A surface made largely of alanine, glycine and proline offers a binder few large side chains to grip. That was the problem at this site on a nuclear transport factor 2 family protein from Mycobacterium, where strands and loops presented small residues, exposed backbone and a phenylalanine, with charged groups nearby.

Target sequence: MAASESMSDDEARAVAANTARVWMRERNDRHLANLEALSCSETHDGALAREIGFVRNGEPFQKFEPSAVARFTRDGPVWTLDVFHAGGGGEMFTFRIRNGEILVCQADSAPIP

Starting minibinder, 74 residues: MLSDLSDEELERRVDAAIRELGFDRSLSGEDRKQIAAITQRLLQFYPAIRDEDFLGLVELNVGVYRKQLARAQQ

All structures and outcomes described here were computed, and none was measured.

The binder began with its second and third helices and their connecting loop against the target. Its L42, Y46, L57 and L60 gathered around target F84, while its R50, E52 and D53 met the charged target residues D10 and R13. Each design was made from the best one so far, the baseline, and compared with it.

The first design was M1->P/L42->I. Binder M1 had no lasting contact with the target, while L42, in helix 2, lay against target F84 and P113. Provided both mutations were present, the binder's hold was predicted to tighten, and the pair entered the baseline. P1 made no steady contact either, and I42 kept the leucine's partners. The beta-branched isoleucine may have fitted that nonpolar patch better, but neither mutation was tested alone.

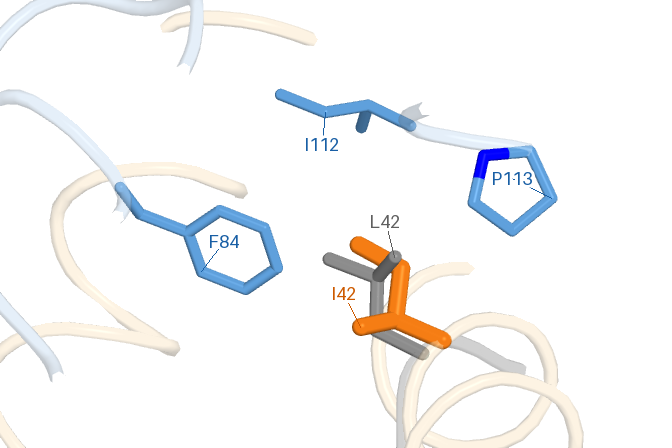
L42->I beside target F84, I112 and P113, with the old side chain gray, the new one orange and target residues blue. Only one of the repeated predictions is pictured each time, with dashes for its possible hydrogen bonds; a bond that most other predictions lack is treated as absent in the text.

R25->E/G56->V changed a binder loop residue with no steady target contact and a helix 3 glycine whose backbone hydrogen-bonded to target S67. The pair was evaluated for its effect on binding, and the computed call was strongly unfavorable. The binder could not be placed reliably. Valine may have crowded the target strand, although the charge reversal could also have contributed.

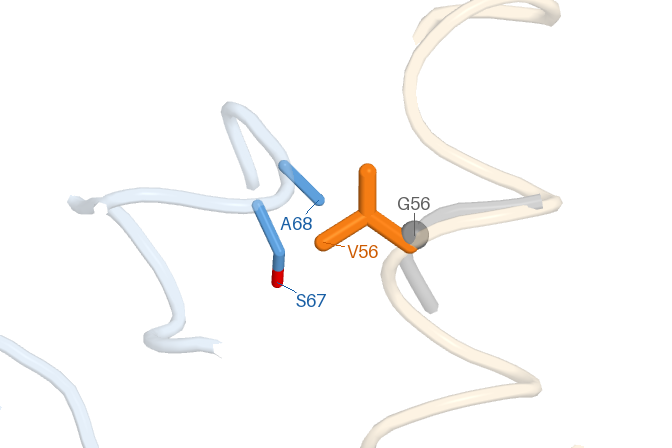
G56->V overlaid on the baseline pose, near target S67 and A68.

D53->L replaced a helix 3 aspartate that formed a salt bridge with target R13, touched A68 and V69, and hydrogen-bonded to the V69 backbone. It left the predicted hold far looser than the baseline's, with no dependable bound structure. Leucine has a similar shape but can neither pair with a charge nor accept a side-chain hydrogen bond, which probably explained the loss.

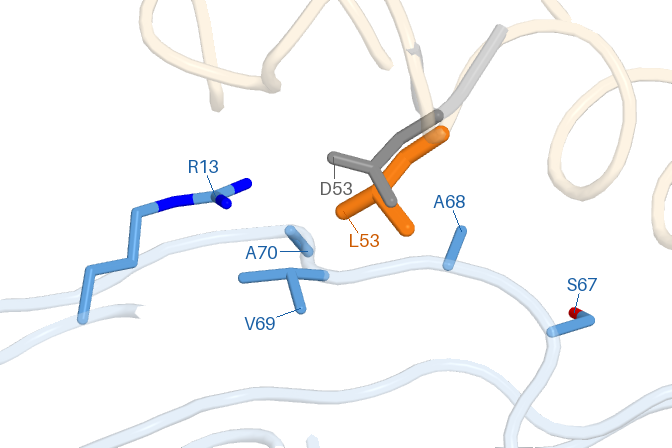
D53->L overlaid on the baseline pose, near target R13, A68 and V69.

G56->L altered only the binder glycine bonded to target S67. With leucine present, the hold was expected to loosen greatly, and no clear binding arrangement emerged. Glycine lets a helix approach another surface closely, so the likely trouble was a lack of room.

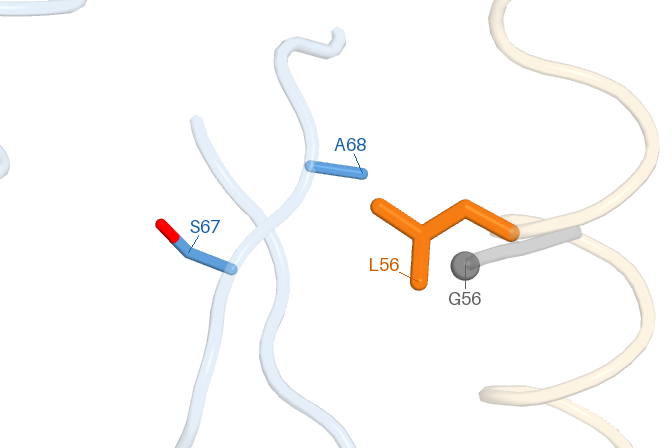
G56->L beside target S67 and A68.

Y46->F removed the hydroxyl from a binder loop tyrosine that nestled among target A70, R71, D82, F84 and P111 and hydrogen-bonded to the P111 backbone. The predicted effect on binding was strongly unfavorable, and the binder's position became uncertain. Since phenylalanine retains the ring, the result pointed to the hydroxyl as an important anchor.

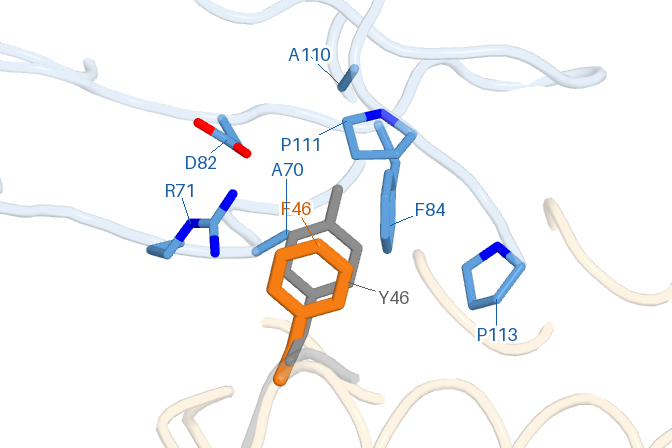
Y46->F overlaid on the baseline pose, among target A70, D82, F84 and P111.

R41->Y/D53->L changed the helix 2 arginine that touched target P113 and bonded to its backbone, along with the aspartate facing target R13 and V69. The mutations left the modelled hold far looser, without a trustworthy placement. D53->L had been very costly alone, so little could be learned about Y41.

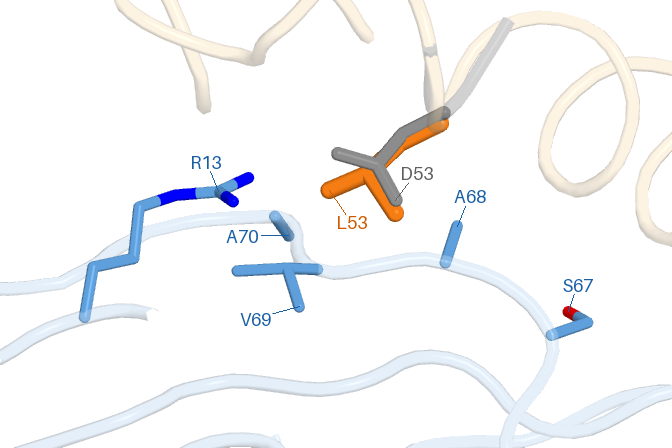
D53->L from the paired design, overlaid on the baseline pose near target R13 and V69.

R41->V/D53->W put valine at the binder position facing target P113 and tryptophan at the one facing R13 and V69. Provided both were present, the hold was predicted to loosen sharply. No reliable contacts could be read. Losing the aspartate's carboxylate was again a plausible cause, though the indole's bulk or the missing arginine may have added to it.

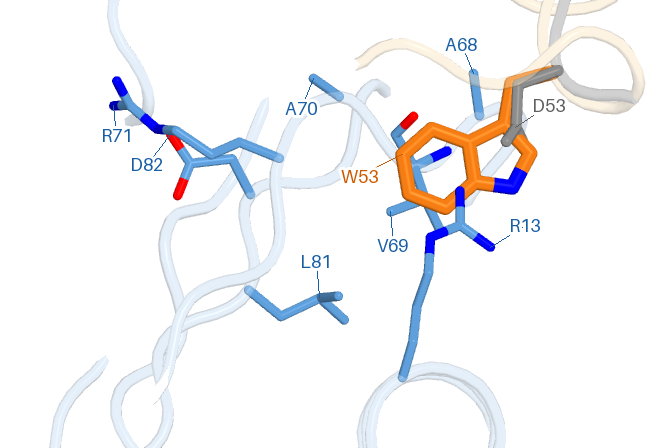
D53->W overlaid on the baseline pose, near target R13, V69 and R71.

E59->R reversed the charge of a helix 3 residue resting against target A86. The computed call on binding was favorable, and R59 joined P1 and I42 in the baseline. The arginine still rested against A86 and gained no salt bridge, so the contacts did not explain the improvement. Longer-range attraction to a target with a net negative charge was one possibility.

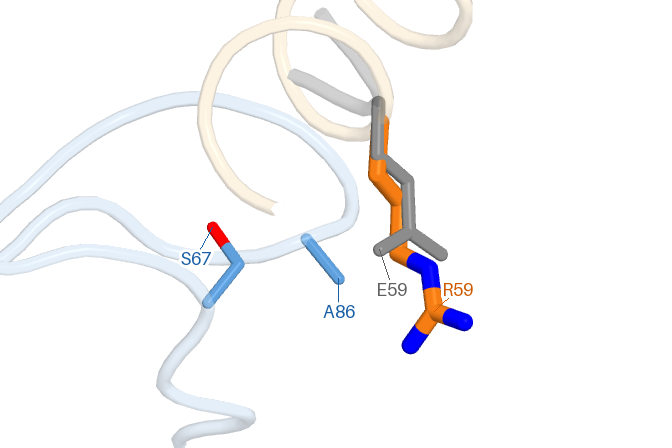
E59->R beside target S67 and A86.

Y46->N/L60->V shortened the binder tyrosine, which now hydrogen-bonded to target D82 as well as P111, and a helix 3 leucine touching target F84 and G88. The pair left the predicted hold much looser, and the complex was poorly defined. Asparagine can form hydrogen bonds but probably lacked the tyrosine's reach and packing surface. The valine's share remained unknown.

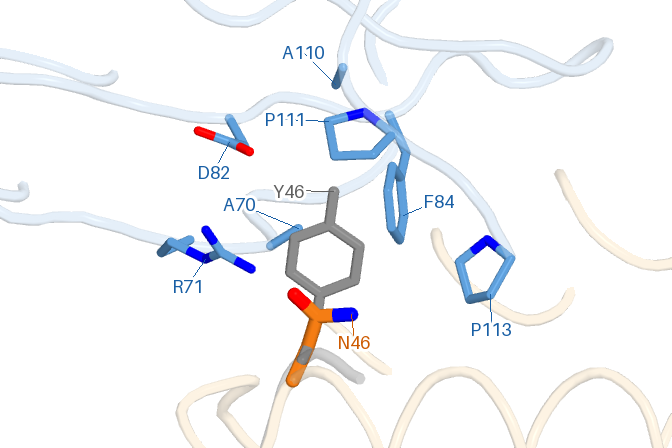
Y46->N overlaid on the baseline pose, among target D82, F84 and P111.

I49->W enlarged a binder loop residue in contact with target A70. With tryptophan there, the hold was expected to loosen greatly, and the binder found no convincing position. The space beside the target strand was probably too small for an indole.

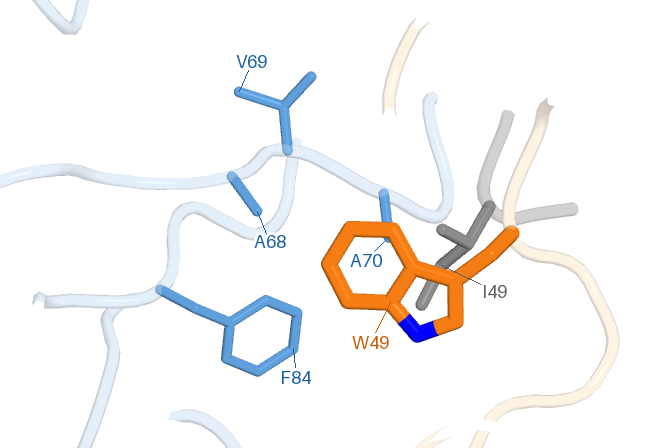
I49->W near target A68, V69, A70 and F84.

Y46->L/R50->P replaced the binder tyrosine bonded to target D82 and P111, and the loop arginine that formed a salt bridge with target D10 while lying against R13. The call on predicted binding was strongly unfavorable, with no credible bound arrangement. Both side chains lost their polar groups, and proline may also have distorted the loop, but these effects could not be separated.

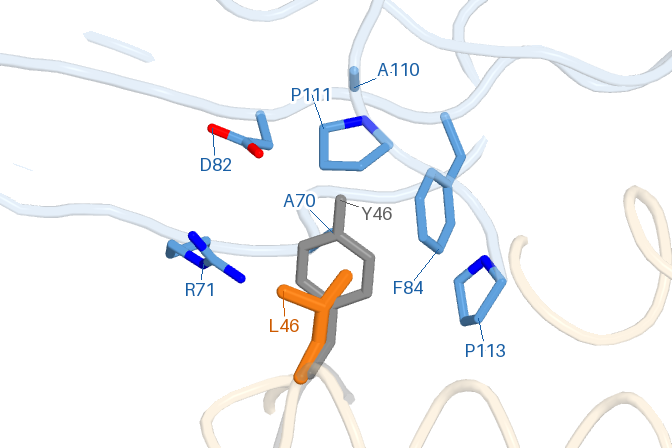
Y46->L overlaid on the baseline pose, among target R71, D82, F84 and P111.

R41->G/L60->P changed the binder arginine at target P113 and the leucine at target F84 and G88. It left the modelled hold far looser and the placement unresolved. Glycine makes a helix more flexible and proline interrupts its backbone hydrogen bonds, so the binder's own fold may have suffered.

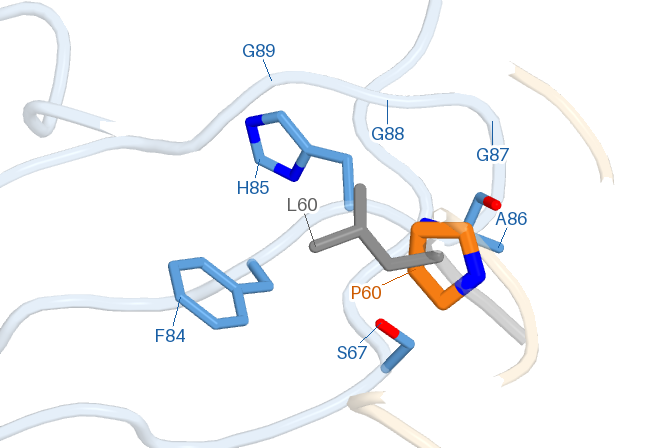
L60->P overlaid on the baseline pose, near target F84, G88 and G89.

R50->K/G56->D altered the binder's partners for target D10 and S67, respectively. Provided both mutations were present, the hold was predicted to loosen greatly. K50 kept the salt bridge, whereas D56 pressed against target A68 and lost the backbone bond to S67. Elsewhere, binder R41 and Y46 lost their hydrogen bonds to target P113 and D82, and binder R59 left target A86. Such scattered losses suggested a shifted binder, consistent with crowding at position 56.

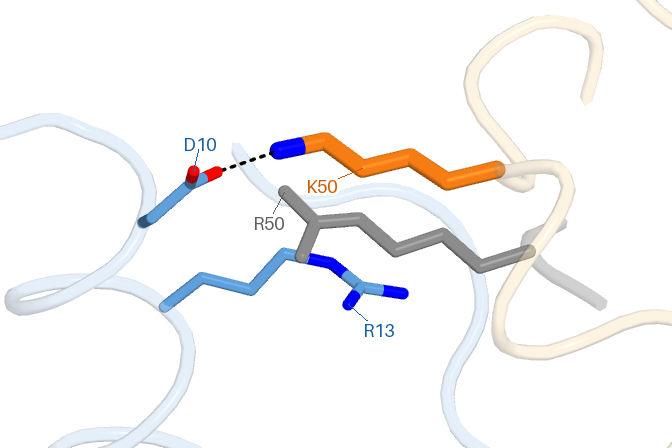
R50->K from the paired design, beside target D10 and R13.

R50->K alone exchanged the arginine at target D10 and R13 for another positive residue. Its computed effect on binding was unfavorable, though less severe than the pair's, implying that D56 had added harm. K50 still paired with D10 and touched R13, and their like charges were no longer close. However, binder R41 lost its bond to target P113, and R59 lost contact with target A86. Arginine's broader tip may have seated the binder better, but the local contacts gave no clear explanation.

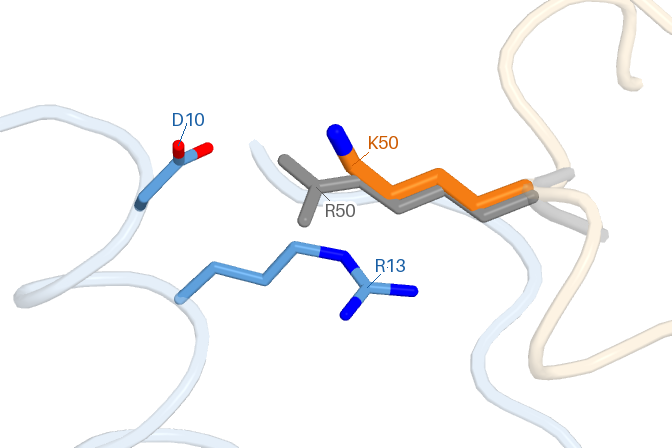
R50->K beside target D10 and R13.

L60->H put an imidazole in place of the helix 3 leucine lying on target F84 and G88. It left the predicted hold far tighter, and H60 was carried into the baseline. The histidine kept those neighbors, reached target I112 and hydrogen-bonded to the backbone of target G89. A flat, polar ring probably suited this spot because it could cover nonpolar surface while also satisfying the exposed backbone of a glycine-rich stretch.

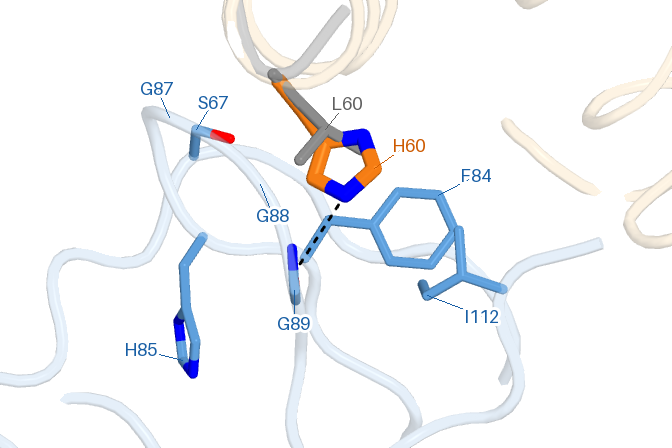
L60->H among target F84, G88, G89 and I112.

G63->A added a methyl group to a helix 3 residue that only grazed target G87 and G88. With alanine present, the hold was expected to stay about the same, and the mutation was not kept. A63 settled against G87, and binder H60 gained contact with target H85, but the extra contact brought no clear predicted benefit.

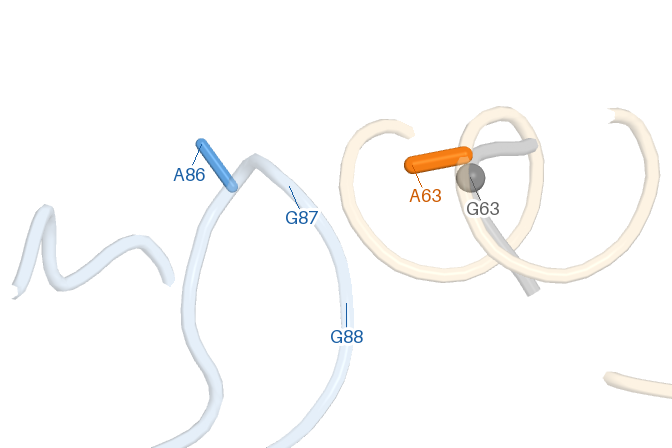
G63->A beside target A86, G87 and G88.

The best design overall carried M1->P/L42->I/E59->R/L60->H. Its interface was modelled with confidence, and it was predicted to bind far better than the starting design.

Final sequence: PLSDLSDEELERRVDAAIRELGFDRSLSGEDRKQIAAITQRILQFYPAIRDEDFLGLVRHNVGVYRKQLARAQQ

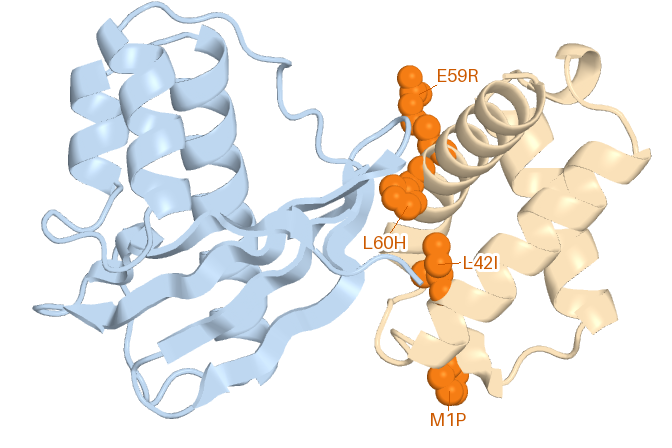
The final complex, with the target pale blue, the binder pale orange and side chains that differ from the start as orange spheres.

The predictions favored a binder that surrounded target F84 with nonpolar surface and hydrogen-bonded to the nearby backbone. On the binder, that meant tyrosine at 46 for target D82 and P111, aspartate at 53 for target R13 and V69, and histidine at 60 for target G89. Binder I42, F45, I49 and L57 supplied hydrophobic packing, while E52 paired with target R13 and K67 bonded to target G87, although F45, E52, L57 and K67 were never varied. Arginine was preferred to lysine at 50 and to glutamate at 59, and glycine remained the best choice at 56. The changes to avoid, by these predictions, were adding a sizable side chain at 56, placing a bulky ring at 49, and removing either the hydroxyl at 46 or the carboxylate at 53.